Reshaping a helical minibinder against GrpE

The starting design is an 89-residue minibinder with three helices, modelled against the protein GrpE from Myxococcota. Its first helix lies along a largely hydrophobic surface of the target's helices and reaches the neighbouring strands. The third helix covers more of that surface, while the second makes polar contacts with the strands.

Target sequence: MTATTDKNGEESPNSENGQETEAEEAAPSDPLAEAKAEAARMKDQWVRTAADFDNYRKRSRKEVEDARKGGREELLKEVLPVFDNLERAIQSAQRATEVKPVAEGLGMILRQLLETLSRSGITKVPAVGHQFDPTVHEAIQQVETDDQPPGAVVAEVQPGYVQGDRLIRAAMVVVAKPKPKTNGEGGEGSGA

Starting design: SLSAAERNRLEIAALKLFMKIMQELFIILVIVYLDDDDVEEEAREALRRFDALKAELLEKAESGEISAVEAASRLLDYFRETREALSSQ

A model of the two together, with the target as the first chain:
């Protein structure tokens, strides 16, 4: 036991190959034996506390994951009827003699889906007519033009999407750059 | 009584509208799995493959190699297969 704070008491607490269960015969108040017992108890408490913390951390992580999975499943369930309607539209189109009713049906399905996306906070990245923004756009091509401000998005090759503040996919865009000038600034410095 | 060329142009227009709808559905499918660390990369790769497949099928439909209905069916099959693959994780 740790002596009652006497750190210089015993110089050699277990210097011999004695039995580990051997108890001192005469004195229940051996400071070294008490110090060792207290250290062992503190170590066991520390280990239990560390294990409890680790279990709480694992449990907390799983609870967050389960809630995310539940929210994802609910979103998917809202759009499955749209998928079923598309399957029916294909089967109907295989028998159709006119394309217009098929196109009208698809238009209605698209409007239903866009409303569902909007309610879920999913929106398209603004592109054509906006200034290039590298946080939400990926420029895959530049076009020389004076019809648009430099750096304006002039075409959207592939739509981008956000959900709230989360970028799902950047829009692939074509951006404007100015046409080259016929006369550079170097004319005065170069001379004839 | 549409001509063959007119019917083909209308069928391609309907296919393009169908592909727009499929794009939105596939984004939702991908979003569903982006928060799952075990399958996130697979979902992103599936979206890249969907974009490539869509472009390929549209080109084949426009050239007449496949019908618009066949192109649409293949996109639905790819969506279904992707959903099954991601959900089996």
């Amino acid at each position: 036991m740790t002596a009652t704070t006497d750190k210089n008491g015993e110089e050699s607490p277990n210097s011999e190959n004695g039995q580990e269960t051997e108890a001192e015969e005469a004195a229940p108040s051996d400071p070294l034996a008490e110090a060792k017992a207290e250290a062992a108890r503190m170590k066991d408490q520390w280990v239990r506390t560390a294990a409890d913390f680790d279990n709480y951390r694992k449990r907390s992580r799983k609870e967050v994951e389960d809630a995310r999975k539940g929210g994802r499943e609910e979103l998917l369930k809202e759009v499955l009827p749209v998928f079923d309607n598309l399957e029916r539209a294909i089967q109907s189109a295989q028998r159709a003699t006119e394309v217009k009713p098929v196109a009208e049906g698809l238009g209605m399905i698209l409007r239903q889906l866009l409303e569902t996306l909007s309610r879920s906070g999913i929106t398209k990245v603004p592109a054509v007519g906006h200034q290039f923004d590298p946080t939400v756009h990926e420029a895959i091509q530049q076009v020389e033009t004076d019809d648009q401000p430099p750096g304006a998005v002039v075409a959207e090759v592939q739509p981008g999407y956000v959900q709230g503040d989360r970028l799902i996919r950047a829009a692939m865009v074509v951006v404007a750059k100015p046409k080259p000038k016929t006369n550079g600034e170097g004319g005065e410095g170069s001379g004839a | 009584s549409l001509s063959a060329a007119e019917r083909n142009r209308l069928e391609i227009a309907a296919l393009k509208l169908f592909m727009k709808i499929m794009q939105e559905l596939f984004i939702i499918l991908v979003i569903v799995y982006l928060d799952d660390d075990d399958v996130e990369e697979e979902a992103r790769e599936a979206l890249r493959r969907f974009d490539a497949l869509k472009a390929e099928l549209l080109e084949k439909a426009e050239s007449g190699e496949i019908s618009a209905v066949e192109a649409a069916s293949r996109l639905l099959d790819y969506f279904r297969e992707t959903r099954e693959a991601l959900s089996s994780q």

Every structure and change in binding described here is predicted, not measured. Each candidate is made from the best design so far, called the current lead, and compared with it.

The first candidate, p.Leu17Glu, replaces a first-helix leucine that rests on the target's Leu106. Scored against the target, it shows a predicted loss in affinity. No reliable bound arrangement emerges, plausibly because a charged carboxylate is costly to bury against leucine.

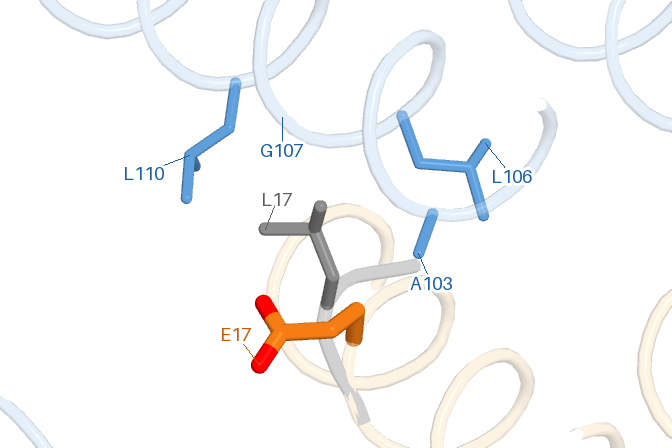
The p.Leu17Glu site, with the old side chain gray, the new one orange, and target residues including Leu106 and Leu110 blue. Throughout, dashed lines are the polar contacts of just the one model drawn; a bond that most other predictions lack is treated as absent in the text.

One turn along, p.Ile21Phe changes a residue nestled among the target's Leu86, Leu106, Ile109 and Leu110. The modelled interface is likely worse than that of the current lead. The binder cannot be placed with confidence, which suggests that the rigid ring, although hydrophobic, is too bulky for this space.

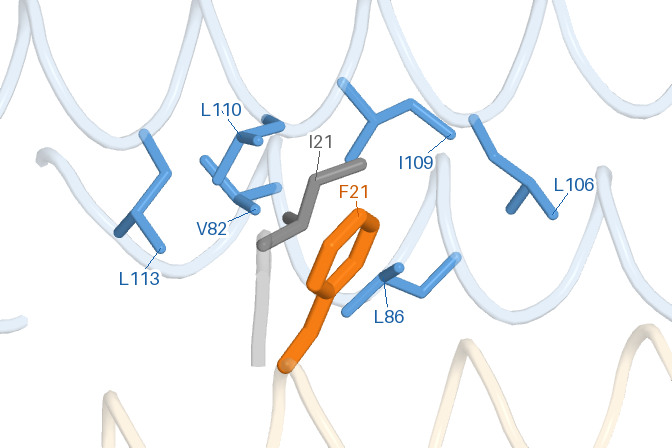
The p.Ile21Phe site among target residues Leu86, Leu106, Ile109 and Leu110.

The mutation p.Ile31Val trims a side chain that touches the target's Ile122 and Ile168. It is predicted to be binding-neutral and is not kept. Valine reaches both partners, so the missing methyl group seems to matter little.

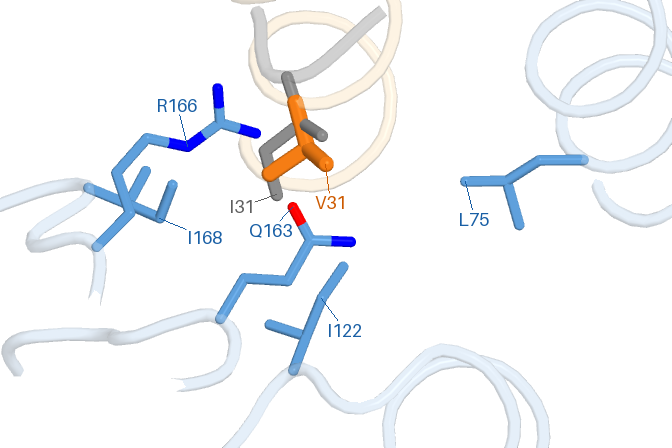
The p.Ile31Val site beside target residues Ile122 and Ile168.

On the third helix, p.Leu76Ile alters a residue lying against the target's Phe83, Leu86, Glu87 and Ile90. Computed affinity is essentially unchanged, and leucine stays. Isoleucine holds on to Phe83 and Glu87 but lets go of the others, apparently at little cost.

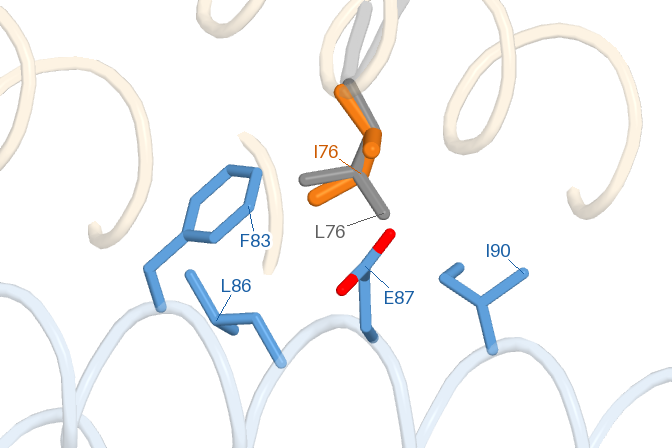
The p.Leu76Ile site with target residues Phe83, Leu86, Glu87 and Ile90.

Next, p.Val69Asp replaces a third-helix valine that meets the target's Ala93 and Gln94. The predicted interface is likely poorer than the current lead's. No dependable pose results, perhaps because aspartate would have to shed water here without a positive partner to compensate.

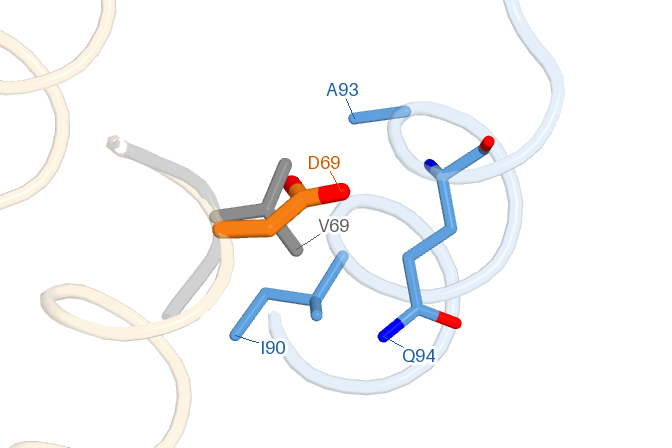
The p.Val69Asp variant laid onto the earlier design's pose, near target residues Ile90, Ala93 and Gln94.

Another candidate pairs p.Ile27Met, where isoleucine touches the target's Tyr161, with p.Ala72Ile, where alanine touches the target's Ile90. Together they are a predicted loss for binding, so the starting design remains the current lead. The candidate's placement is uncertain. Isoleucine may crowd a gap suited to alanine, but the effects of the two mutations cannot be separated.

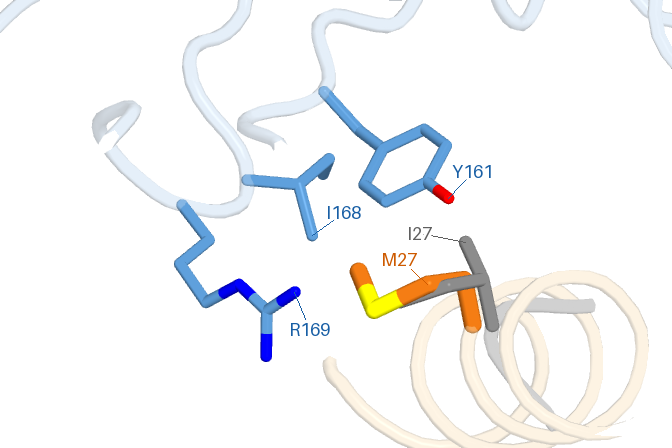
The p.Ile27Met site with target residues Tyr161, Ile168 and Arg169.

With p.Glu24Pro, the first helix gives up a glutamate that lies against the target's Leu113, Leu117 and Tyr161, hydrogen bonds to that tyrosine and forms a salt bridge with the target's Lys124. The result is a predicted gain in affinity, and this candidate becomes the current lead. Proline touches just Leu113 and Tyr161. A compact, uncharged ring may suit these greasy neighbours better than a carboxylate does. Still, proline usually strains a helix, and the contacts alone do not explain the gain.

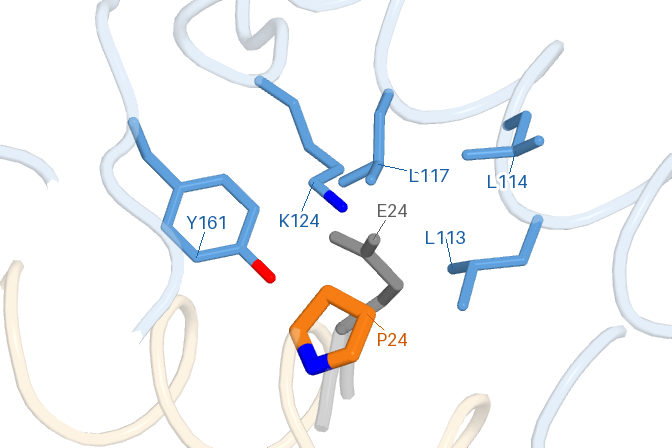
The p.Glu24Pro site with target residues Leu113, Leu117, Lys124 and Tyr161.

On that background, p.Ile31Tyr replaces an isoleucine whose only target partner is now Ile168. The modelled interface is likely far better than that of the current lead, and the mutation is carried forward. Tyrosine keeps Ile168, extends to the target's Leu75, Gln163 and Arg166, and hydrogen bonds to Gln163. Since shortening this residue to valine makes little difference, the likely explanation is unused room that a larger ring with a polar tip can fill.

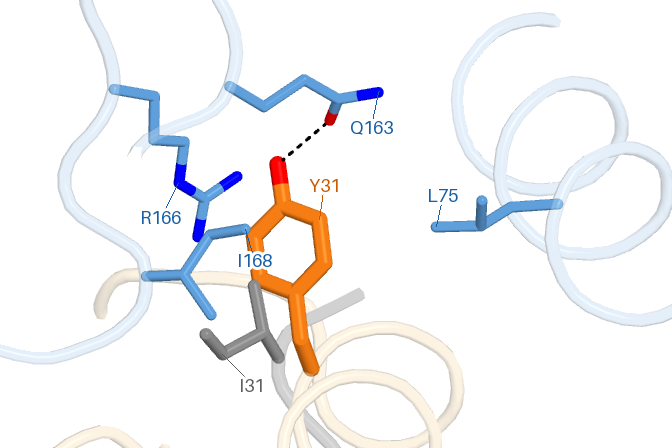
The p.Ile31Tyr site among target residues Leu75, Gln163, Arg166 and Ile168.

The next candidate combines p.Val32Glu and p.Arg80Phe. The valine touches the target's Arg72, Leu75 and Leu76, with a backbone hydrogen bond to Arg72, while the arginine rests on the target's Phe83 and forms a salt bridge with its Glu87. The pair is a large predicted loss for binding. No convincing complex forms in the model. Placing a charge beside leucines could be responsible, as could removing the salt bridge, or both.

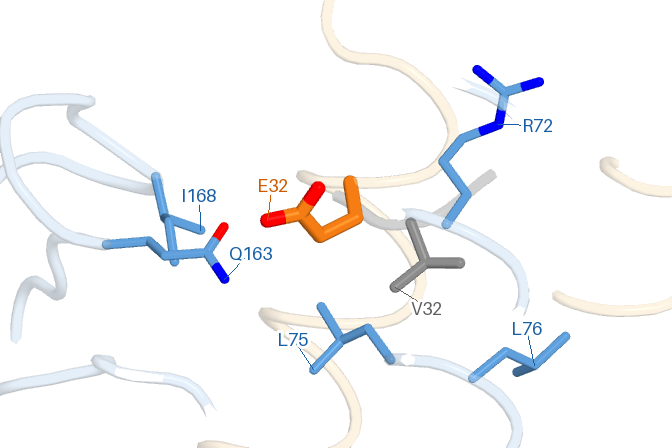
The p.Val32Glu site, with the variant laid onto the earlier design's pose near target residues Arg72, Leu75 and Leu76.

The mutations p.Ile27Ser and p.Ser73Asp also arrive together. The isoleucine now contacts the target's Tyr161 and Arg169, and the third-helix serine only grazes the target's Ile90 and Gln94. Scored against the target, the candidate gains predicted affinity, and both mutations join the current lead. The binder's Ser27 hydrogen bonds to Arg169, and its Asp73 to Gln94. Elsewhere, binder Gln23 touches Arg169 and hydrogen bonds to the backbone of target Pro159, while binder Lys54 bonds to target Gln158. Better polar pairing probably helps, though neither mutation can be credited alone.

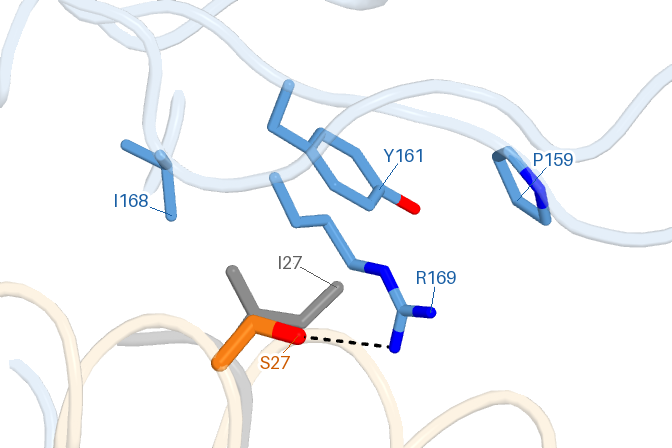
The p.Ile27Ser site with target residues Pro159, Tyr161 and Arg169.

In this new setting, p.Leu76Ile comes up again, with the leucine touching the target's Phe83, Glu87 and Ile90. The computed interface is likely equal to that of the current lead, which stays as it is. Isoleucine keeps the same partners, suggesting that either branching pattern covers this patch adequately.

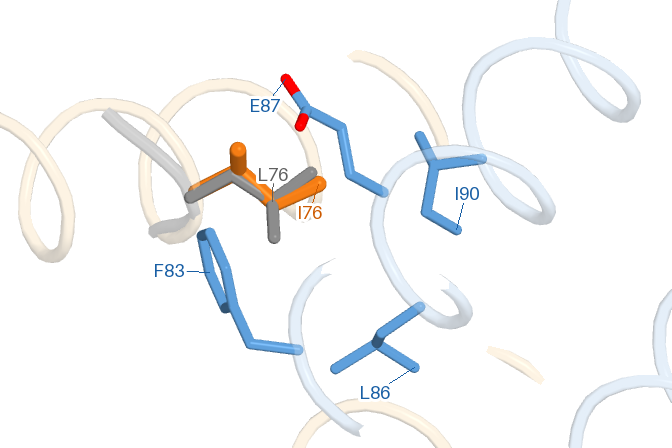
The p.Leu76Ile site on the updated binder, beside target residues Phe83, Glu87 and Ile90.

On the second helix, p.Asp51Ser replaces an aspartate that forms a salt bridge with the target's Arg169 and touches its Met172. This is a predicted loss for binding. Serine hydrogen bonds to the target's Gln158, but the salt bridge disappears, along with the hydrogen bonds from the binder's Gln23 and Lys54. The negative charge may help organise this whole polar network.

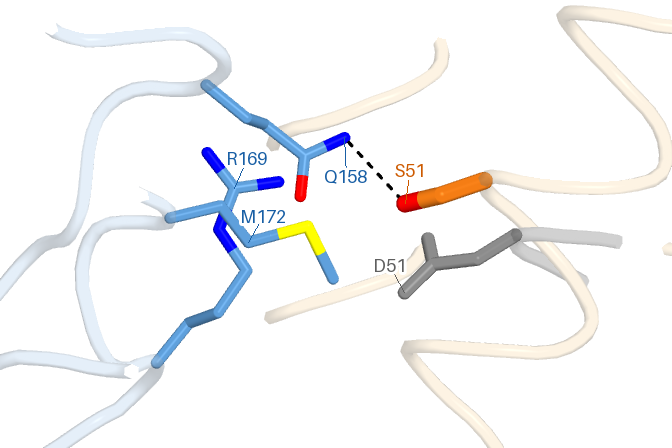
The p.Asp51Ser site with target residues Gln158, Arg169 and Met172.

Back on the first helix, p.Gln23Trp is paired with p.Leu29Tyr. The glutamine bonds to the backbone of the target's Pro159 and leans on its Arg169, while the leucine just brushes the target's Leu76. Predicted affinity falls steeply. The binder has no trustworthy placement, and the lost hydrogen bond or crowding by either new ring could be the cause.

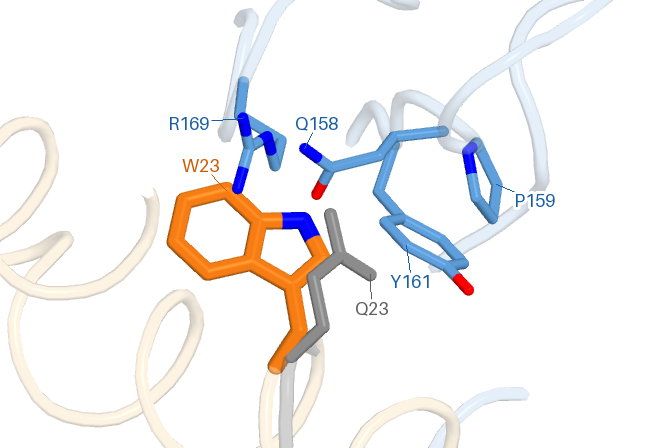
The p.Gln23Trp site, with the variant laid onto the earlier design's pose near target residues Pro159, Tyr161 and Arg169.

The mutation p.Tyr33Asp changes a residue near the end of the first helix that has no consistent contact with the target. The modelled interface is likely far worse than the current lead's. Aspartate forms salt bridges with the target's Arg68 and Arg72, but the binder shifts: its Phe18 and Ile21 leave target Leu106, and its Glu11 leaves target Val99. The new charge pairs, and fresh contacts near the binder's amino terminus, apparently cannot repay the disturbed packing.

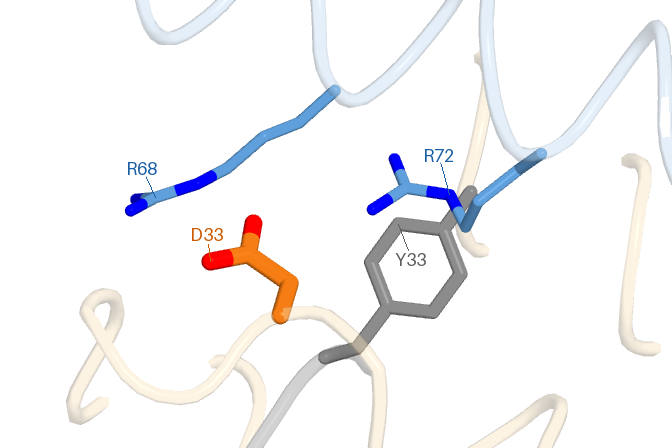
The p.Tyr33Asp site, with the old binder laid onto the new pose beside target residues Arg68 and Arg72.

With p.Phe18Leu, the first helix exchanges a ring that sits against the target's Leu86, Ile90 and Leu106. The change is expected to be binding-neutral and is not kept. Leucine meets the same residues, so hydrophobic coverage seems to matter more here than aromaticity.

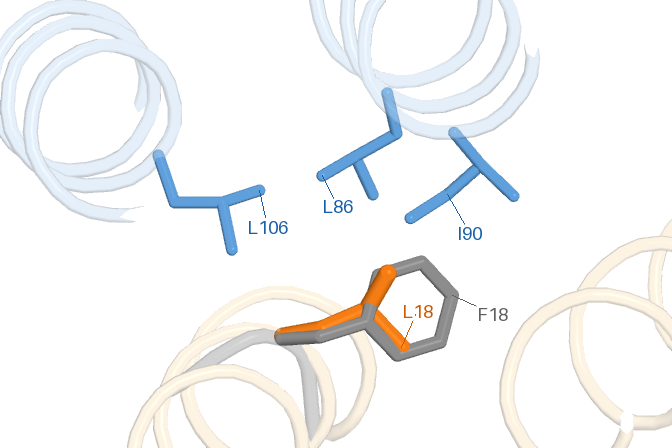
The p.Phe18Leu site among target residues Leu86, Ile90 and Leu106.

The best design overall carries p.Glu24Pro, p.Ile27Ser, p.Ile31Tyr and p.Ser73Asp. Its interface is modelled with confidence, and its predicted binding is far better than that of the starting design.

Final design: SLSAAERNRLEIAALKLFMKIMQPLFSILVYVYLDDDDVEEEAREALRRFDALKAELLEKAESGEISAVEAADRLLDYFRETREALSSQ

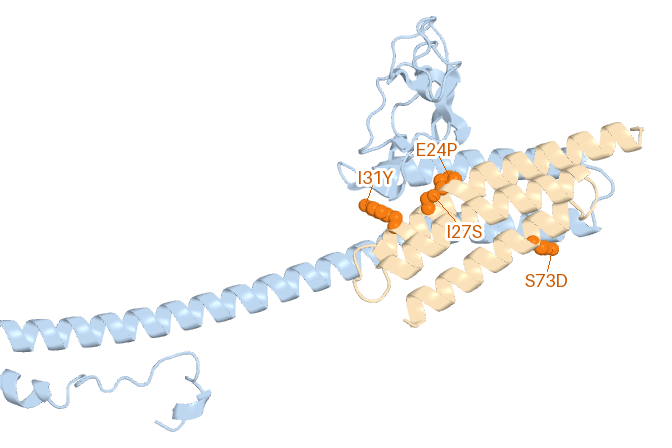
The whole final complex, with the target pale blue, the binder pale orange, and side chains that differ from the start as orange spheres.

Against this target, the predictions favor a hydrophobic centre with well-matched polar edges. The binder's Leu17, Phe18, Ile21, Leu25, Ile28 and Leu76 cover the target's helices, with Val69 extending the nonpolar face. Similar hydrophobic residues are tolerated at binder positions 18 and 76, but a ring at 21 or a negative charge at 17 or 69 is disfavored. Position 24 fares better with proline than glutamate, and position 31 with a tyrosine that can both pack and hydrogen bond.

At the edges, the predictions favor keeping the binder's Asp51 opposite the target's Arg169, and pairing the small polar Ser27 with Asp73. They argue against aspartate at binder position 33, where new salt bridges come with a shifted pose. More tentatively, because these positions change only in pairs, they favor retaining the binder's Gln23, Val32 and Arg80 and avoiding extra bulk at 29 and 72.